Client: How does a nanobody grip a mostly helical surface where greasy leucine and isoleucine side chains lie among charged ones? The target is a helix-turn-helix transcriptional regulator from an unclassified Paenibacillus.

Target sequence: MMGISEQVRPIIDSKGLNPSELAHLIGCSPQYMHNLLNGSRRWNETTLNKICDALDLEFRVLPKIKERN

Starting nanobody, numbered sequentially: QVQLVESGGGLVQPGGSLRLSCAASGSISRFSLAGWYRQAPGKQRELVAHILNPRYRNYADSVKGRFTISRDNAKNTVYLQMNSLKPEDTAVYYCNERRTPSGSGVSFDGAVVDSWGQGTQVTVSS

Folding the sequences together gives this model.
Amino acid sequence: MMGISEQVRPIIDSKGLNPSELAHLIGCSPQYMHNLLNGSRRWNETTLNKICDALDLEFRVLPKIKERN
Amino acid sequence: QVQLVESGGGLVQPGGSLRLSCAASGSISRFSLAGWYRQAPGKQRELVAHILNPRYRNYADSVKGRFTISRDNAKNTVYLQMNSLKPEDTAVYYCNERRTPSGSGVSFDGAVVDSWGQGTQVTVSS
């Protein structure tokens, strides 16, 4: 499974946003957003919740699924 | 494909108010990001306000507390309420909308559509 940044970046692009615009909309600096998205800064729960709320996304932790024939 | 038509501009005295409207044509009702920009003579175009949804709005520092962006999805219309207008607010105001095609969260052959209106003049002068 890809990390948070790798999953969120394509979704931001697909909604027609750039990172600076999203940063301003959720109330953080563009530099902070860029650092989250490039992996140089860890995500915190508050910022992740804002991103998901803004992009109409849901963050989930799911059990692994065993596949059988 | 999407046409944006601004209205509501005009001449107003300092301290006055105007409400700009941006009506979108087309059957696609999904908005990803809508906004207002302005350009005064001899200056670069600048962001005035963005709206993603009612909880996520952004304003240029120069207009915070005086301007309010909103949208009415039933009318496919974005508004800019401008109060306490100043001569510095004189500009052509443009609406902008970026949306993705329906049916996915990822851009394909229906890449993000970036649409602009033709602009509406706002003049604040005594």

Consultant: It has to cover the nonpolar surface while leaving the charges with partners or water. Every structure and binding effect I describe is computed, not measured. Replacements are always the binder's, and each trial is made on, and compared with, the running best, initially the starting design.

Client: What verdict would you give N53F in CDR2 with T100N in CDR3?

Consultant: Unfavourable; predicted binding falls sharply, and no reliable pose emerges. Binder Asn53 has no lasting contact and Thr100 only grazes target Ser14 and Lys15, so the contacts don't explain the loss.

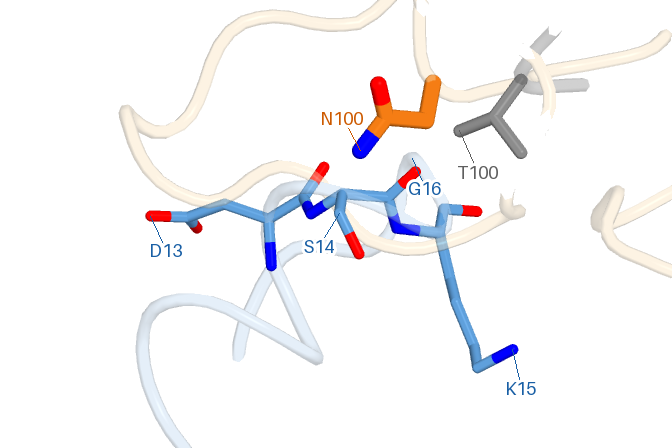
T100N laid onto the earlier pose near target Ser14 and Lys15, with the old side chain gray, the new orange and target residues blue. Here and below, any dashes link polar atoms that lie close in one sampled model; the text goes by what most predictions agree on, which may be fewer bonds.

Client: Briefly: Y56I in CDR2 with V106T in CDR3, and binding?

Consultant: They greatly impair predicted binding, leaving the placement uncertain. Binder Tyr56 lies against target Leu25, Ile26, Asp53 and Ala54 and hydrogen-bonds to Asp53, whereas Val106 just brushes target Ser14. I suspect the shorter, branched isoleucine fits that patch poorly.

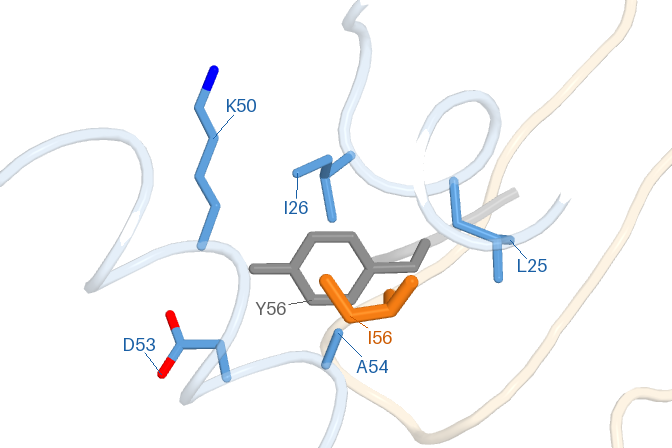
Y56I beside target Leu25, Ile26, Asp53 and Ala54.

Client: Can you tell me whether N58Y in CDR2 with S107G in CDR3 damages the interface?

Consultant: No, predicted binding benefits, and this becomes the running best. Binder Asn58 meets target His24 and Leu25; tyrosine meets only His24, perhaps offering it a broader face. Gly107 skims target Ser14, where serine had no steady contact. Either could be responsible.

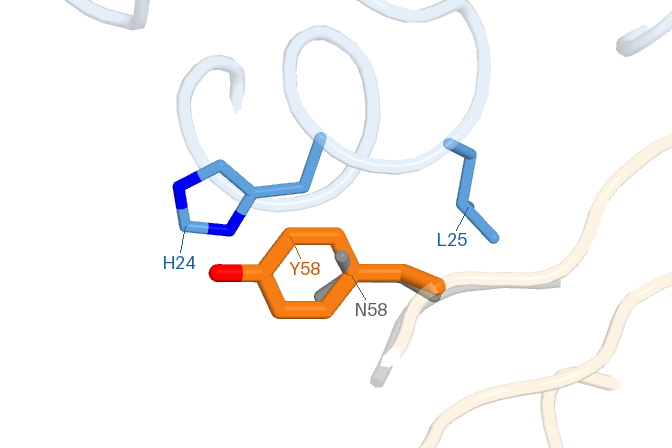
N58Y beside target His24 and Leu25.

Client: Your verdict on S32L in CDR1 with Y56W?

Consultant: Unfavourable; expected binding drops steeply, with no dependable pose. Binder Ser32 has no regular partner. Tryptophan is bulkier than Tyr56 and lacks its hydroxyl, so it may not suit the surface around target Asp53.

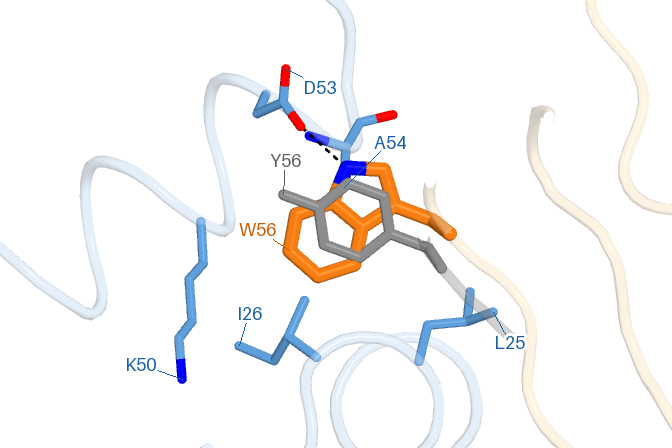
Y56W near target Leu25, Ile26 and Asp53.

Client: In short, Y56W with A111V in CDR3?

Consultant: Predicted binding is badly impaired, and the pose is unresolved. Binder Ala111 makes no steady contact, so suspicion falls on the shared tryptophan.

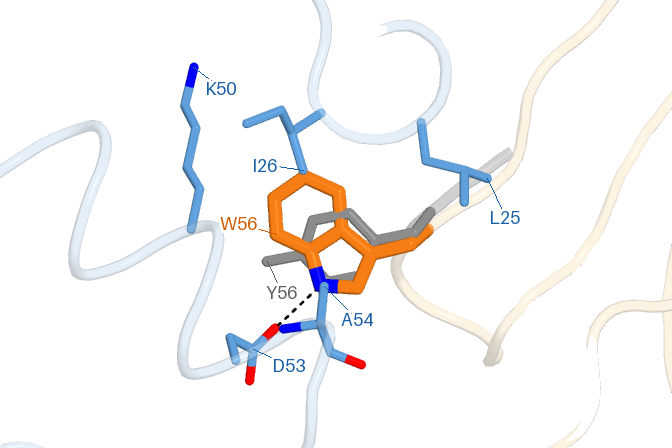
Y56W by target Leu25, Lys50 and Ala54.

Client: Does F31Y in CDR1 with Y58F harm the interface?

Consultant: Yes, predicted binding suffers. Binder Phe31 rests against target Lys15, Leu17 and Leu55, and tyrosine gives up those contacts. Phe58 still meets target His24. One ring gains a hydroxyl and the other loses one, and I cannot separate their effects.

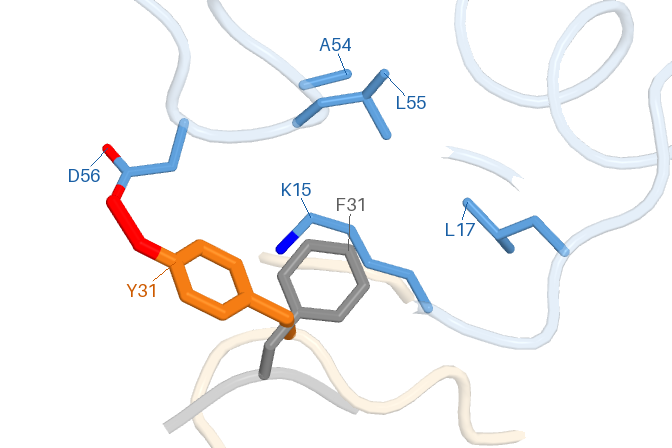
F31Y near target Lys15, Leu17 and Leu55.

Client: How would you judge Y56W with S102P in CDR3?

Consultant: Unfavourably; modelled binding plunges and no trustworthy pose remains. Binder Ser102 has no stable contact, although proline could stiffen its loop. The same result beside different partners strengthens the case against Trp56.

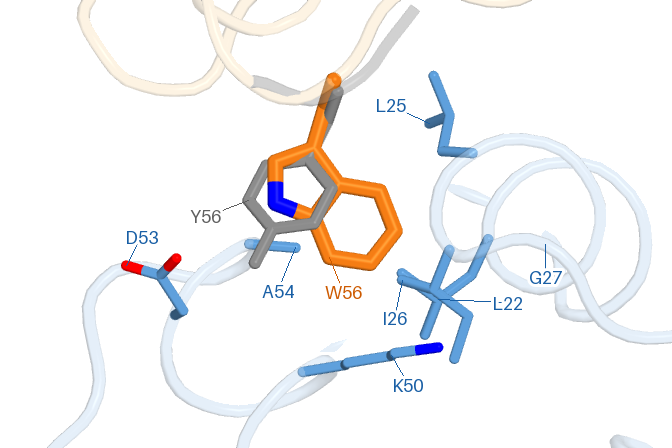
Y56W laid onto the earlier pose, near target Leu25, Ile26 and Asp53.

Client: Briefly, L33A in CDR1 with Y58N?

Consultant: They severely impair predicted binding, and the binder finds no clear position. Its Leu33 covers target Leu17 and Leu25, which alanine is probably too short to do. Asn58 gives up the ring against target His24, but the starting design holds a pose with asparagine, so I suspect the missing leucine.

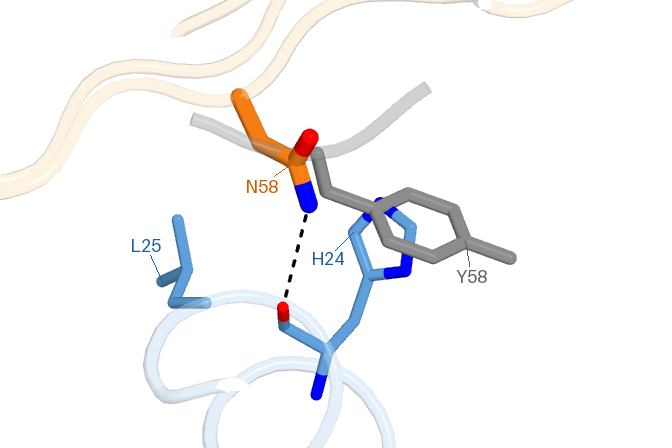
Y58N near target His24 and Leu25.

Client: Would F31Y with Y56R damage the interface?

Consultant: Yes, predicted binding suffers heavily, with no credible pose. Binder Tyr31 has already proved compatible with a pose, which points toward Arg56. Arginine might pair with target Asp53, but it would also bring charge to nonpolar Leu25 and Ile26.

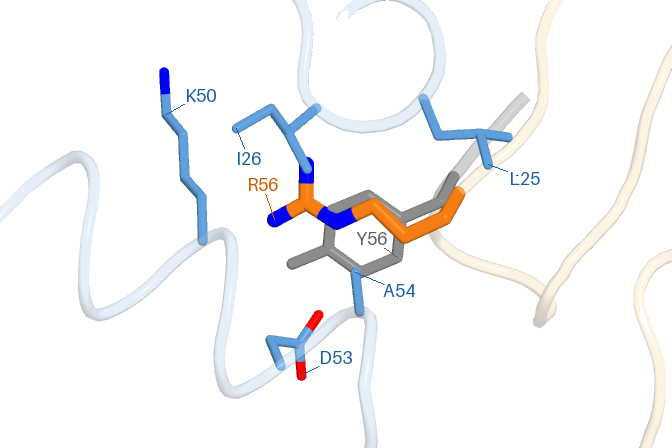
Y56R beside target Leu25, Ile26 and Asp53.

Client: What is your verdict on Y58A with R98M in CDR3?

Consultant: Unfavourable; computed binding goes far down and the pose becomes uncertain. Binder Arg98 forms a salt bridge with target Glu21 and a hydrogen bond to the Gly16 backbone. Methionine can supply neither, a plausible cause, though Ala58 also removes the ring against target His24.

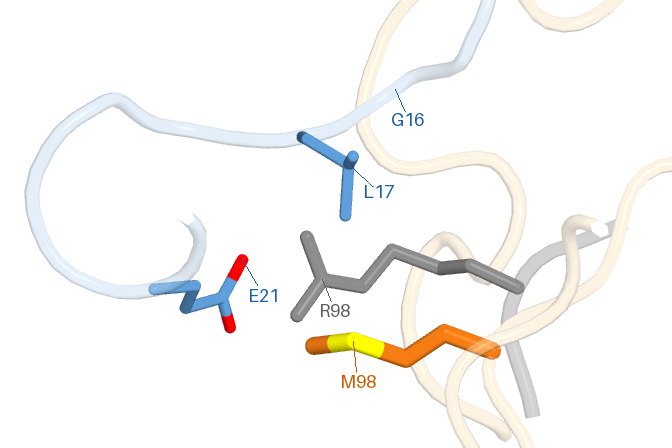
R98M near target Gly16 and Glu21.

Client: In brief, L52I with R57N, both in CDR2?

Consultant: Expected binding is greatly impaired, without a settled pose. Binder Leu52 nestles against target Leu25 and Ala54, while Arg57 only grazes Leu25. Isoleucine is just as greasy but branches nearer the backbone, so shape may matter here.

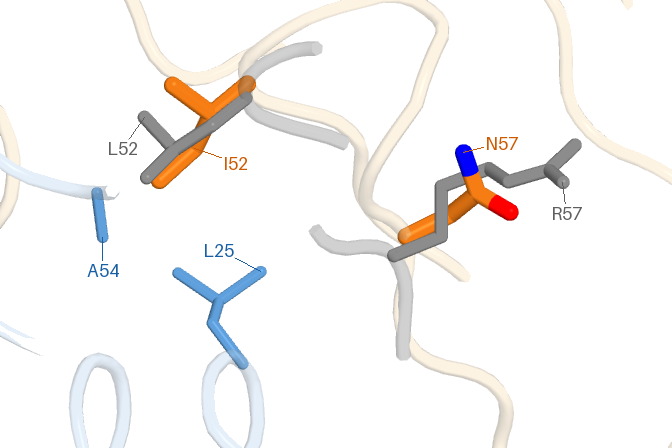
L52I and R57N laid onto the earlier pose, by target Leu25 and Ala54.

Client: Can you say whether R57I with T100D hurts the interface?

Consultant: Yes, predicted binding suffers. Before and after, binder position 57 brushes target Leu25, and position 100 brushes Ser14 and Lys15. The binder becomes more negative, but these unchanged contacts offer no explanation.

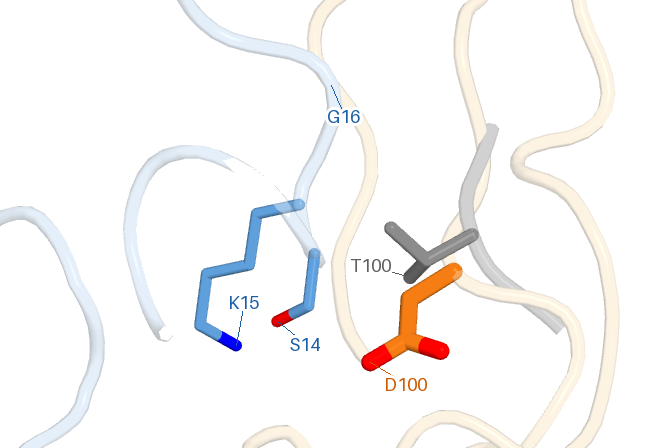
T100D near target Ser14 and Lys15.

Client: Your verdict on Y58A with G105L in CDR3?

Consultant: Unfavourable; predicted binding goes down. Binder Ala58 touches target Leu25 as well as His24, and binder Tyr59 gains a backbone hydrogen bond to His24. Leu105 loses glycine's faint contact with target Lys15. The cause is unclear, but a pose survives with Ala58, which further implicates R98M earlier.

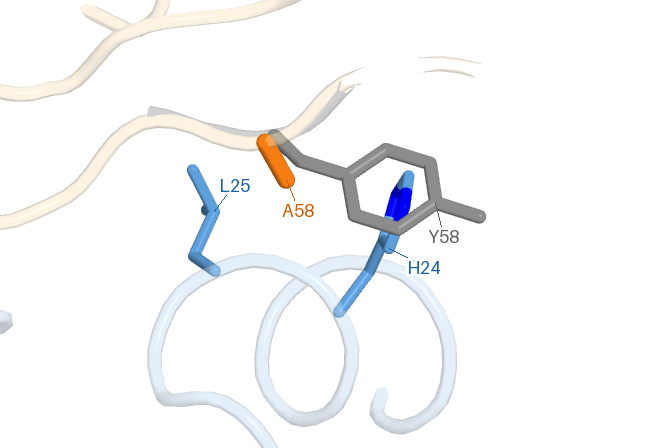
Y58A beside target His24 and Leu25.

Client: Briefly, V106M with V112G, both in CDR3?

Consultant: They impair modelled binding, and the pose shifts. Neither side chain at binder position 106 holds a contact. Val112 sits against target Gly16, which glycine scarcely reaches. A target glycine leaves backbone exposed, and valine probably provides useful cover.

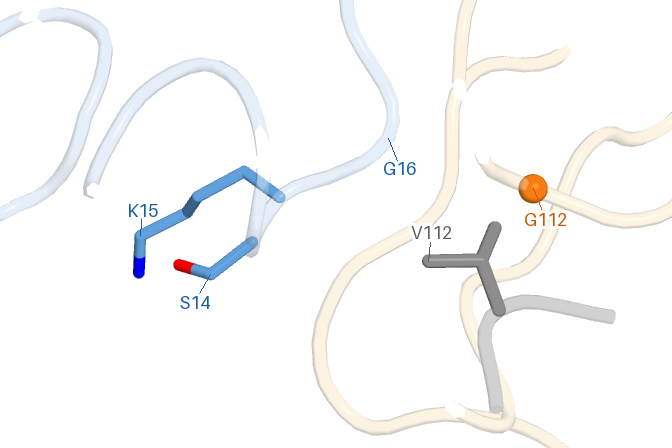
V112G near target Gly16.

Client: Does Y56N with Y58T damage the interface?

Consultant: Yes, predicted binding suffers greatly, and no convincing pose appears. Both CDR2 rings go, one from target Leu25 and Ile26, the other from His24. Asparagine can hydrogen-bond, but is likely too short and polar to stand in for binder Tyr56.

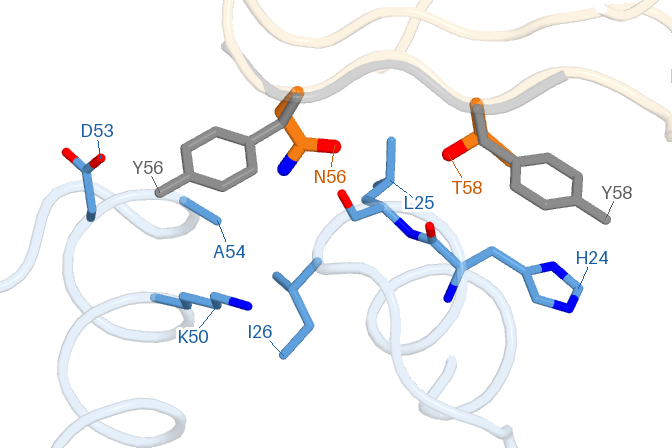
Y56N and Y58T laid onto the earlier pose, near target His24, Leu25, Ile26 and Asp53.

Client: What verdict would you give F31P with S32L?

Consultant: Favourable; predicted binding goes up, making this the running best. Binder Pro31 abandons phenylalanine's contacts with target Lys15, Leu17 and Leu55, but Leu32 now leans on Lys15, where serine had no partner. Proline may reshape CDR1 so that leucine meets the lysine's hydrocarbon stem, though neither is tested alone. The gain comes despite binder Arg30 approaching the like charge of Lys15.

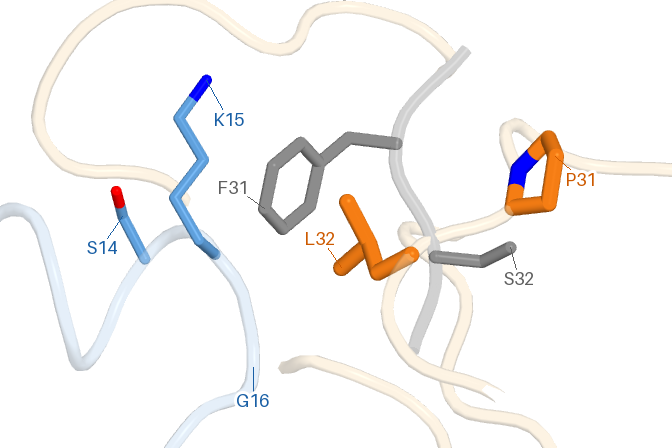
F31P and S32L near target Lys15, with the old binder laid onto the new pose.

Client: In short, L52V with Y56F?

Consultant: They sharply impair predicted binding, leaving no reliable pose. Valine shortens the binder's reach toward target Leu25 and Ala54, and phenylalanine lacks the hydroxyl for bonding to Asp53. Either conservative replacement, or both, could be the cause.

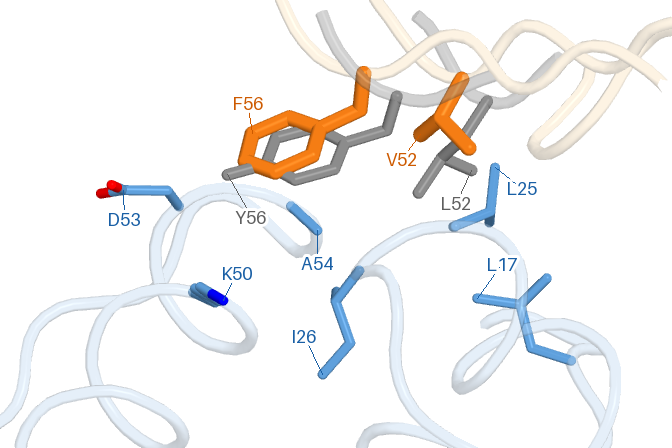
Y56F and L52V near target Leu25, Asp53 and Ala54.

Client: Would Y58H with T100Q harm the interface?

Consultant: No, predicted binding benefits, and both join the running best. Binder His58 meets target Leu25 as well as the His24 that tyrosine touches. Gln100 grazes target Ser14, where threonine by now has no steady contact. A compact ring may fit well, but alanine and asparagine also reach both residues, so contacts alone cannot assign the credit.

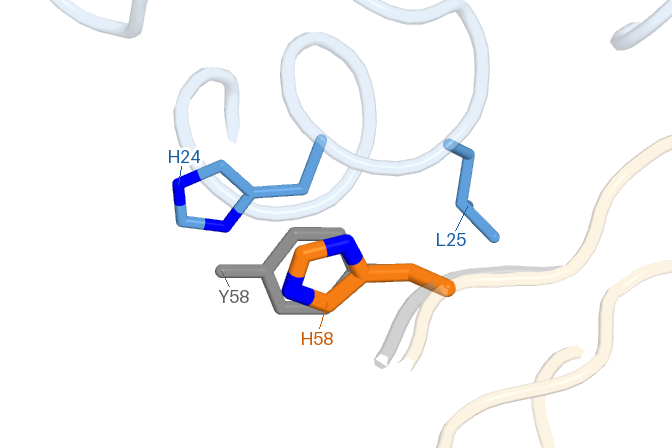
Y58H beside target His24 and Leu25.

Client: Your verdict on R55N in CDR2 with Y56M?

Consultant: Unfavourable; expected binding goes down. Binder Asn55 loses arginine's salt bridge with target Asp53. Met56 keeps contact with target Leu25, Ile26, Lys50, Asp53 and Ala54, but lacks tyrosine's hydrogen bonds to Asp53 and the Lys50 backbone. Flexible methionine apparently covers the patch well enough to keep a pose, while the missing polar links probably account for the decline.

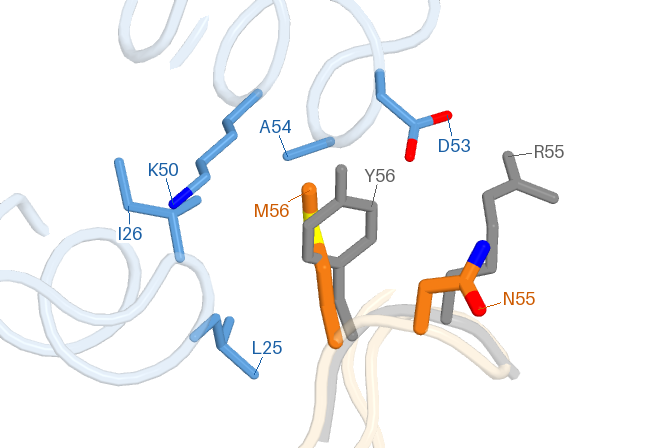
Y56M and R55N near target Leu25, Lys50 and Asp53.

Client: Which design is best overall?

Consultant: The one carrying F31P, S32L, N58H, T100Q and S107G. Its predicted binding is far better than the starting design's, and its modelled interface is moderately confident.

Final sequence: QVQLVESGGGLVQPGGSLRLSCAASGSISRPLLAGWYRQAPGKQRELVAHILNPRYRHYADSVKGRFTISRDNAKNTVYLQMNSLKPEDTAVYYCNERRQPSGSGVGFDGAVVDSWGQGTQVTVSS

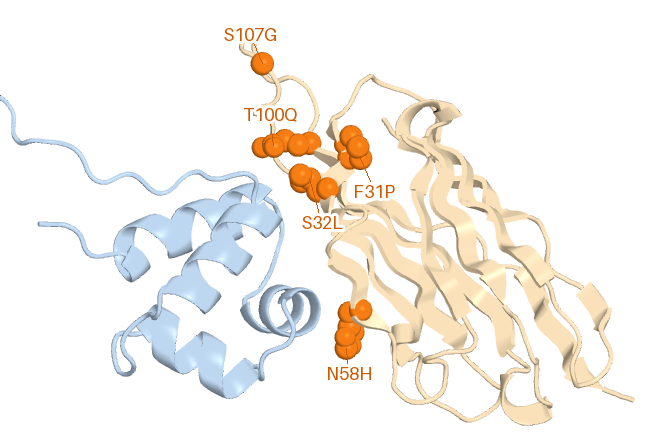
The final complex, with the target pale blue, the binder pale orange and side chains that differ from the start as orange spheres.

Client: So what does this target want from a binder?

Consultant: The predictions favour nonpolar cover flanked by polar anchors, with the caution that every trial pairs two replacements. Binder Leu33 and Leu52 cover target Leu17, Leu25 and Ala54. Tyr56 combines a ring against target Leu25 and Ile26 with hydrogen bonds to Asp53 and the Lys50 backbone, and no variant replacing it comes out ahead. Binder Arg55 and Arg98 answer target Asp53 and Glu21, and binder His50 also rests against Glu21.

Around that core, they favour valine at binder position 112 over target Gly16, histidine at 58 against target His24 and Leu25, and Pro31 with Leu32 beside target Lys15. They disfavour designs that shorten or rebranch the core leucines, neutralise either anchoring arginine, strip Val112 or replace Tyr56, even with another aromatic.